Interviewer: The target is the ADF-H domain of zebrafish twinfilin-2: LVLVVTEELREFLARARNGTGRLIQVLIRDEQLVLGAYREPRHSWDKDYDPVLLPLLDPLEPCYILYRLDSKNAQGYEWLFISWSPDQSPVRQKMLYAATRATVKKEFGGGHVKDEMFGTVEEDICLQGYLRHIT

The starting design is a 91-residue minibinder: GQEERRRQQAIFRRFMRLLIRLDAKAEIRENNPLSARQKRRLKRQMLRLIDRQEGLTQELDRLFDDPEAKSAQSRRLIARMRRGVNELFAD

The two are predicted to dock like this:
Amino acid sequence: LVLVVTEELREFLARARNGTGRLIQVLIRDEQLVLGAYREPRHSWDKDYDPVLLPLLDPLEPCYILYRLDSKNAQGYEWLFISWSPDQSPVRQKMLYAATRATVKKEFGGGHVKDEMFGTVEEDICLQGYLRHIT
Amino acid sequence: GQEERRRQQAIFRRFMRLLIRLDAKAEIRENNPLSARQKRRLKRQMLRLIDRQEGLTQELDRLFDDPEAKSAQSRRLIARMRRGVNELFAD
Repeated sequence: LVLVVTEELREFLARARNGTGRLIQVLIRDEQLVLGAYREPRHSWDKDYDPVLLPLLDPLEPCYILYRLDSKNAQGYEWLFISWSPDQSPVRQKMLYAATRATVKKEFGGGHVKDEMFGTVEEDICLQGYLRHIT
Repeated sequence: GQEERRRQQAIFRRFMRLLIRLDAKAEIRENNPLSARQKRRLKRQMLRLIDRQEGLTQELDRLFDDPEAKSAQSRRLIARMRRGVNELFAD
């Protein structure tokens, strides 16, 4: 599935994946991918995780999160790609987000993505959820 | 109400299970050299998964009283998914 990615968003993602930001939120509005929140780091990736991520999760609305780890690979910093799909959000919206996630990962650059997560409740994608995912 | 929400969530779960299978097949295409026969079979399998997802969106559409706007949204989603498969197998 391919939704239109604005040139503004494409350019932002290209800069941000090579930058030092902590978190990029991506949303769908009017069947277009748009930038949501953007957050700077405060501490190490593990200390920032819950305080930076969890307040952005709306229990009534899906979103995508790109979260920067402190580790690097050949492409630069490693990022997590997180799909938030809460049960209380409208089902058609959840379907649209689920089907569009591959486009977001491609536009950000799959080589920058270390891992992907999908969650319907905070426990799925919080720090402990991620730590369970990688063990 | 609550019963209708449960029906909607069940439809979504079925849609997701098909989407996971679809994404796995897309990954096979992207990461492996395939013969022409293998490509045709894989493409057919992926389009059949989308056909089943289309049926699920039609089930979902029937649960609402405002069919035209929401039916159009569903049709656009399915058309985009089919276009994505066709592009994946172009070449």

Where do they meet?

Designer: Mainly along a target helix bearing V91, M95, L96, A98 and A99, with target F118 nearby. Binder F12, F15, M16 and L19 in helix 1, L60 in helix 2 and L77 in helix 3 cover this hydrophobic patch. Around it lie the target's charged E31, D87, R92, K94 and R101. All structures and outcomes here are computed, not measured in experiments.

Interviewer: What does M16R/K70A/Q73R do to the binder?

Designer: Computed binding holds steady, so the starting design stays. R16 keeps methionine's contact with target F118 but loses target A98. In helix 3, K70A removes a positive charge beside target R92, while Q73R introduces one there, so their effects may cancel.

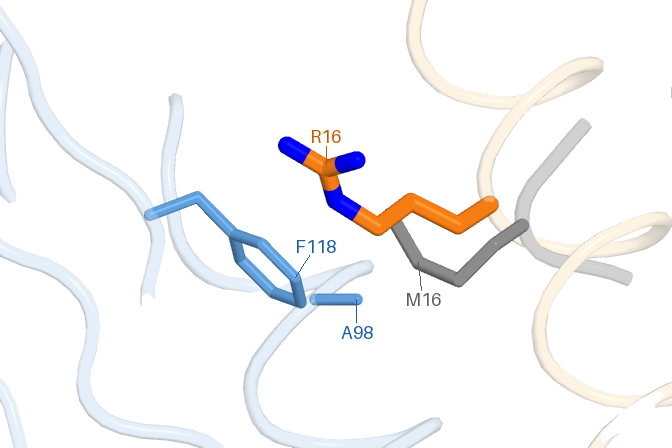
M16R is shown with target A98 and F118, with the old side chain gray, the new one orange and target residues blue. In every panel, a dashed line is a polar contact in that particular model; the text counts only contacts that most of the models share.

Interviewer: And K70A alone?

Designer: It is predicted to stabilize the complex and becomes the best design so far. The lysine lies against target R92, whereas alanine hardly reaches it, which probably relieves repulsion. Binder loop residue D66 also gains a salt bridge to that arginine.

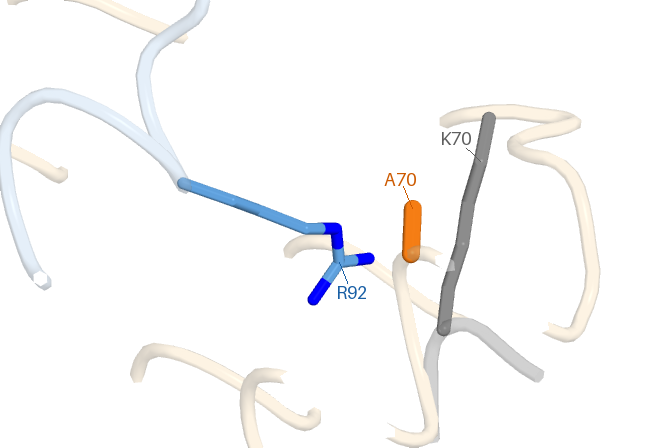
K70A is shown beside target R92.

Interviewer: What about adding Q9N/S71K?

Designer: Computed binding goes up slightly, and both replacements carry forward. The shorter N9 in helix 1 keeps the hydrogen bonds to target K94 and the target D87 backbone, and now also rests against that aspartate. Position 71 only grazes target R92 either way. A snugger asparagine may help, but neither replacement is isolated.

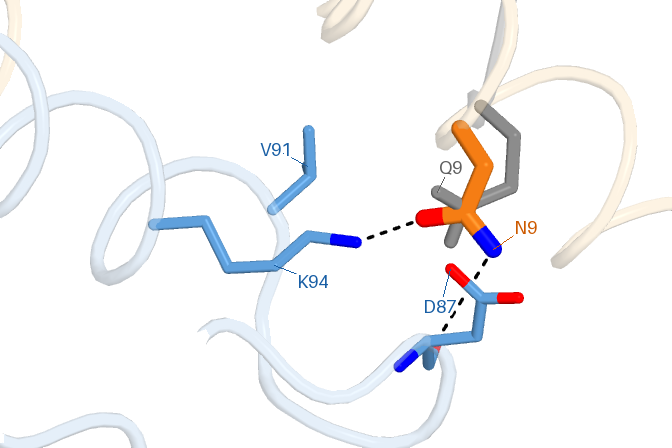
Q9N appears with target D87, V91 and K94.

Interviewer: How does T57D fare in helix 2?

Designer: It ties in silico and is not kept. Threonine scarcely meets the target, while aspartate forms a salt bridge with target R92 and contacts target M95. Binder D61 and D66 already pair with that arginine, so another acid may add little.

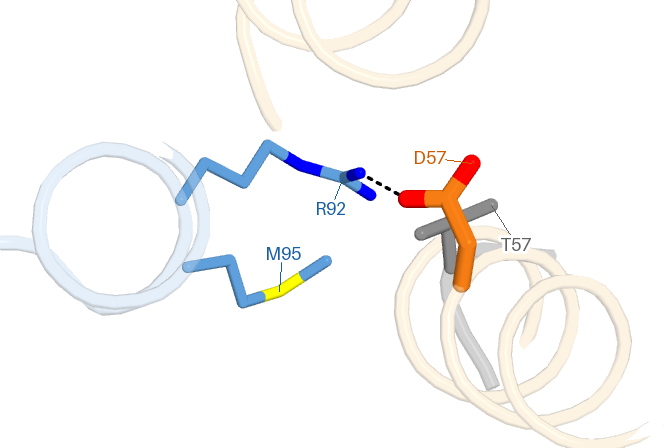
T57D is drawn with target R92 and M95.

Interviewer: And D66S in the loop?

Designer: Predicted stability is about the same, so D66 stays. Its salt bridge to target R92 becomes a serine hydrogen bond, and the backbone of binder A70 also bonds to the arginine. Those neutral partners may compensate for the lost charge.

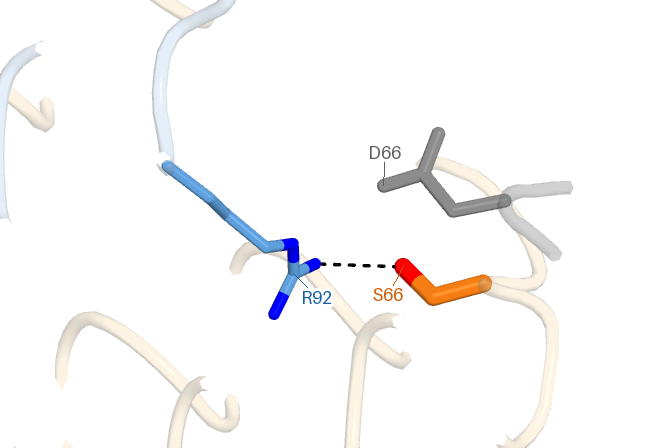
D66S appears beside target R92.

Interviewer: What happens with R5N/I11Y/A70Q?

Designer: This mutant matches the best design so far in silico and is set aside. In helix 1, R5 contacts target Q88 and hydrogen-bonds to the target S89 backbone, while N5 bonds to the target D87 backbone instead, plausibly an even trade. Positions 11 and 70 remain at the fringe.

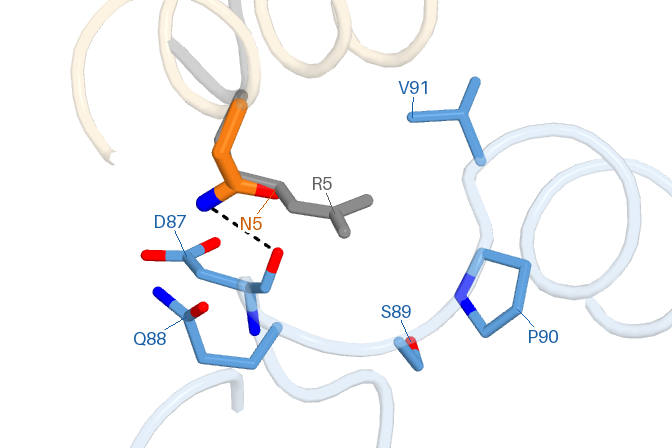
R5N is shown with target D87, Q88 and S89.

Interviewer: What about F15L/S74E?

Designer: Computed binding goes down sharply, and neither is kept. The binder shifts on the target, although L15 still contacts target M95 as phenylalanine does. In helix 3, S74 hydrogen-bonds to target R92, but glutamate loses that bond and forms no salt bridge despite its charge. Either the smaller hydrophobic side chain or the longer acid could be responsible.

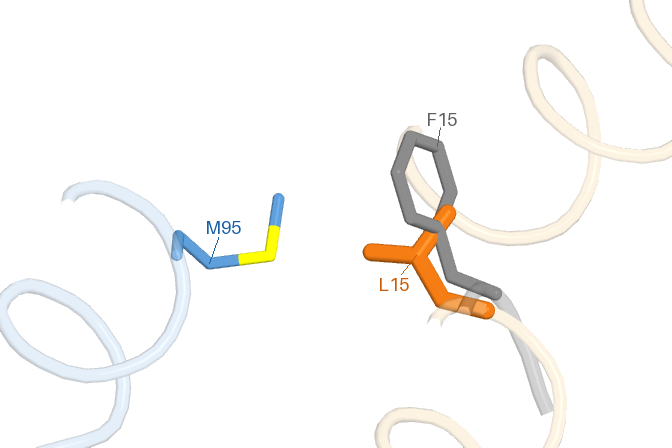
F15L appears with target M95, with the old binder laid onto the new pose.

Interviewer: And R76Y/L77V in helix 3?

Designer: The pair is predicted to destabilize the complex and is dropped. Y76 exchanges a salt bridge to target E31 for packing against target L3 and E31. L77 spans target M95, L96 and A99, whereas the shorter valine retains only target L96. Either loss could matter.

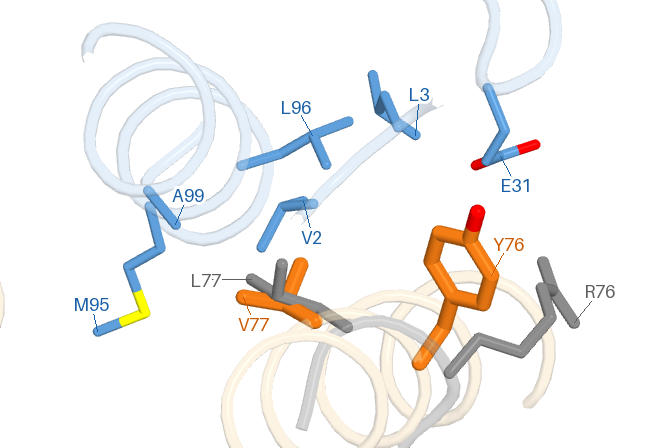
R76Y/L77V is drawn with target L3, E31, M95, L96 and A99.

Interviewer: How does N9H/M16I/L77M compare?

Designer: It underperforms in silico, so nothing carries forward. H9 keeps the contacts with target D87 but loses the hydrogen bond to target K94. The branched I16 no longer reaches target F118, and binder F12 loses target A98 and F118. M77 retains leucine's partners. The contacts suggest trouble in helix 1, without clearing the methionine.

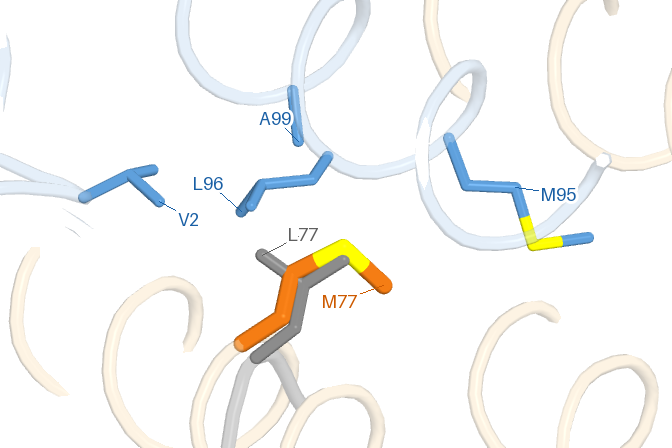
L77M is shown with target V2, M95, L96 and A99.

Interviewer: What does M16Y/E30D/R76H do?

Designer: Computed binding hardly moves, and the mutant is not adopted. Y16 covers target A98 as well as target F118, while H76 gives up the salt bridge to target E31. Shortening binder E30 removes a marginal contact with target K106. The extra packing may offset those losses.

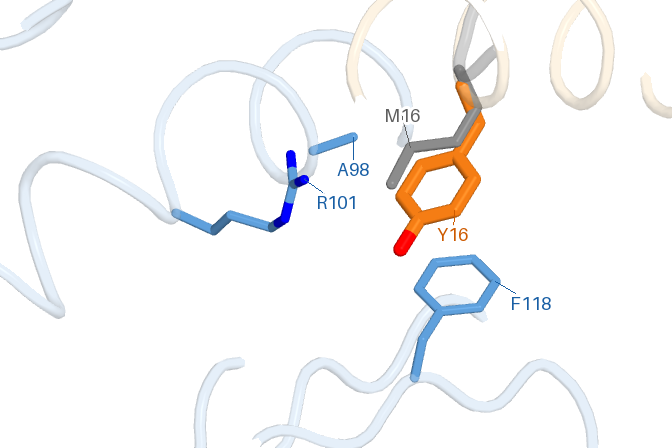
M16Y appears with target A98, R101 and F118.

Interviewer: And R76K/L77M/R80K?

Designer: Predicted binding goes down, so these are discarded. Both arginines form salt bridges to target E31, and neither lysine does. Position 80 also loosens against target V2 and L3. M77 keeps leucine's partners and adds a backbone hydrogen bond to target L1. Arginine's reach and broad charged tip may matter, though the methionine confounds the comparison.

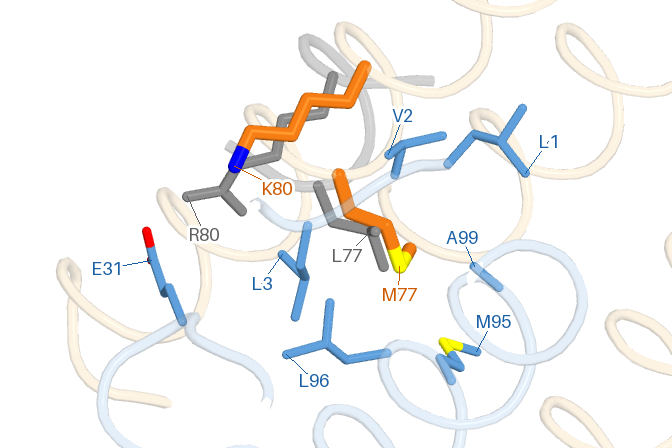
L77M/R80K is drawn with target L1, V2, L3, E31, M95, L96 and A99.

Interviewer: What about R5I/Q8H/M16R in helix 1?

Designer: It outperforms the best design so far in silico and takes its place. The contacts do not explain why. I5 loses arginine's hydrogen bond to the target S89 backbone and only brushes that loop. H8 lies against target V91 and R16 against target F118, like their predecessors. The credit belongs to the set.

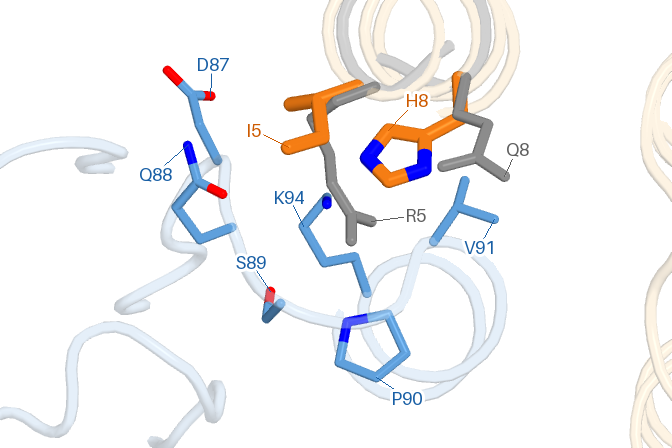
R5I/Q8H is shown with target D87, Q88, S89 and V91.

Interviewer: How does Q73M fare?

Designer: The predicted effect is neutral, and Q73 stays. Glutamine hydrogen-bonds to target Q93 and the target R92 backbone, while methionine nestles against target E31, R92 and L96. Polar bonding and nonpolar packing appear comparably useful here.

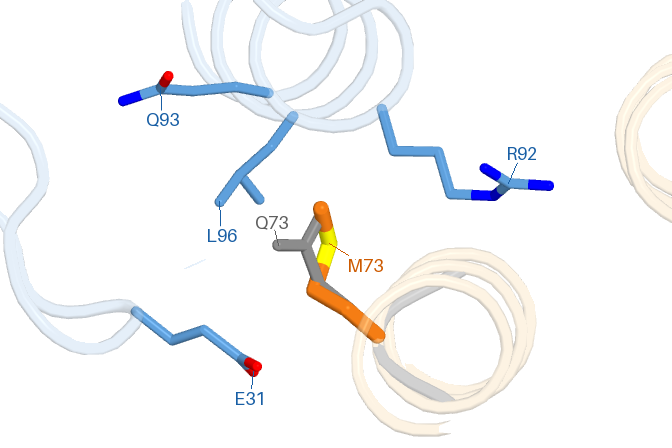
Q73M appears among target E31, R92, Q93 and L96.

Interviewer: And R16L/L77M?

Designer: It is predicted to destabilize the complex slightly and is not kept. Position 16 still meets target F118, and position 77 still meets target M95, L96 and A99, so local contacts offer little explanation. Elsewhere, binder E30 loses a salt bridge to target K106. Every mutant containing L77M falls behind, but always with other replacements present.

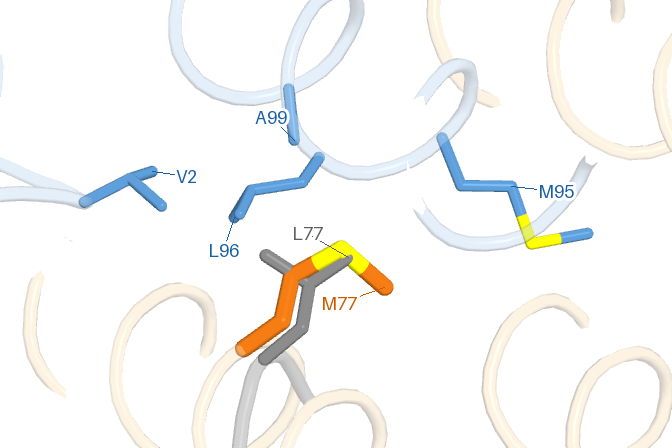
L77M is drawn beside target V2, M95, L96 and A99.

Interviewer: What happens with S74W/G84V?

Designer: This mutant underperforms by a wide margin in silico and is dropped. Tryptophan trades serine's hydrogen bond to target R92 for packing against target R92, M95 and L96. Meanwhile, binder L60 loses target R92, and binder L77 loses target M95. V84 only skims the target's first residues. Crowding at position 74 is a plausible cause and would also fit S74E, though neither is tested alone.

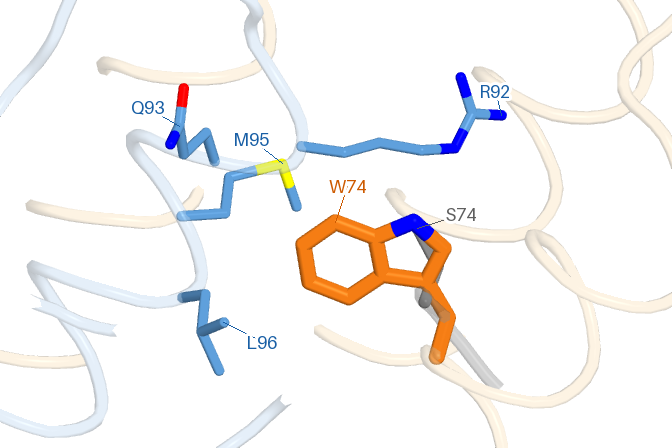
S74W is shown with target R92, Q93, M95 and L96.

Interviewer: And R76Y by itself?

Designer: Computed binding stays level, so R76 remains. Tyrosine rests against target E31, and the salt bridges from binder positions 76 and 80 both disappear, so they seem replaceable. That points to valine as the likely cost in R76Y/L77V, although the surrounding design differs.

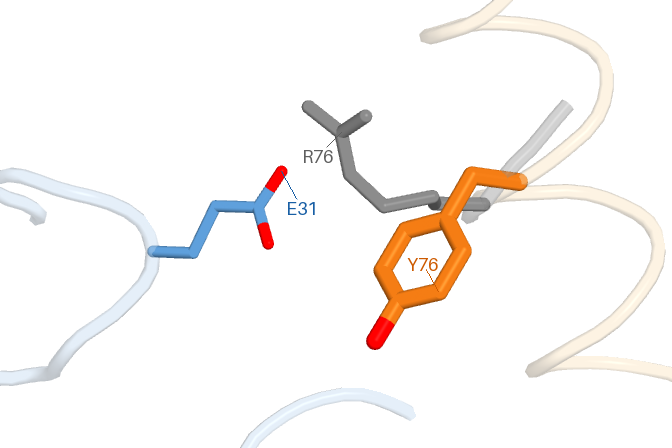
R76Y appears beside target E31.

Interviewer: What about H8V/L19M/K71E?

Designer: It comes out even in silico and is not adopted. V8 keeps the contact with target V91, and M19 covers target A98 and A99 as leucine does. Position 71 hardly engages target R92 with either charge, which may explain why the reversal is tolerated.

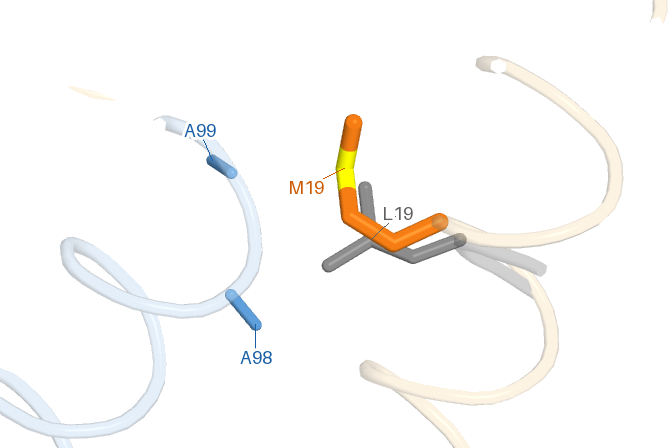
L19M is drawn with target A98 and A99.

Interviewer: Which design is best overall?

Designer: The one carrying R5I/Q8H/Q9N/M16R/K70A/S71K. It far outperforms the start in silico, and its interface is predicted with confidence.

Its sequence is: GQEEIRRHNAIFRRFRRLLIRLDAKAEIRENNPLSARQKRRLKRQMLRLIDRQEGLTQELDRLFDDPEAAKAQSRRLIARMRRGVNELFAD

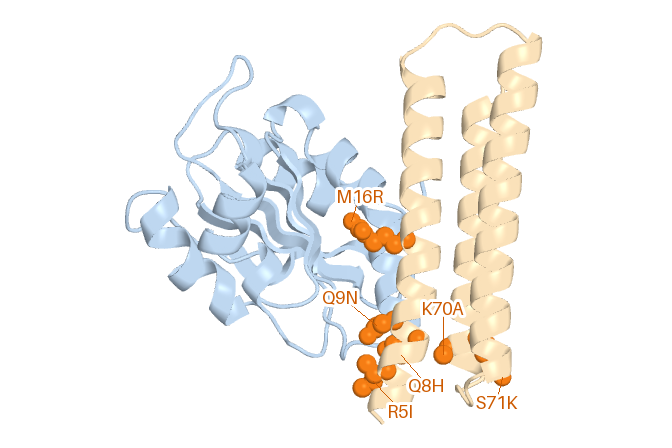
The final complex shows the target in pale blue, the binder in pale orange and side chains differing from the start as orange spheres.

Interviewer: What does this target want from a binder?

Designer: The predictions favor a hydrophobic face of binder F12, F15, L19, L60 and L77 over the helix around target M95, with leucine apparently preferable to valine or methionine at 77. Around target R92, they favor acidic or hydrogen-bonding partners, supplied by binder D61, D66, Q73 and S74, and a neutral residue at binder position 70, the clearest single lesson.

At the edges, the favored design pairs binder N9 with target D87 and K94, binder D23 and E30 with target R101 and K106, and a long side chain at 16 with target F118. Binder R80 lies along target V2 and L3, while binder positions 73 and 76 accept either polar contacts or packing.

The predictions argue against lysine at 70 and, less certainly because replacements come together, against enlarging S74, shrinking F15 or L77, or putting lysines at both 76 and 80.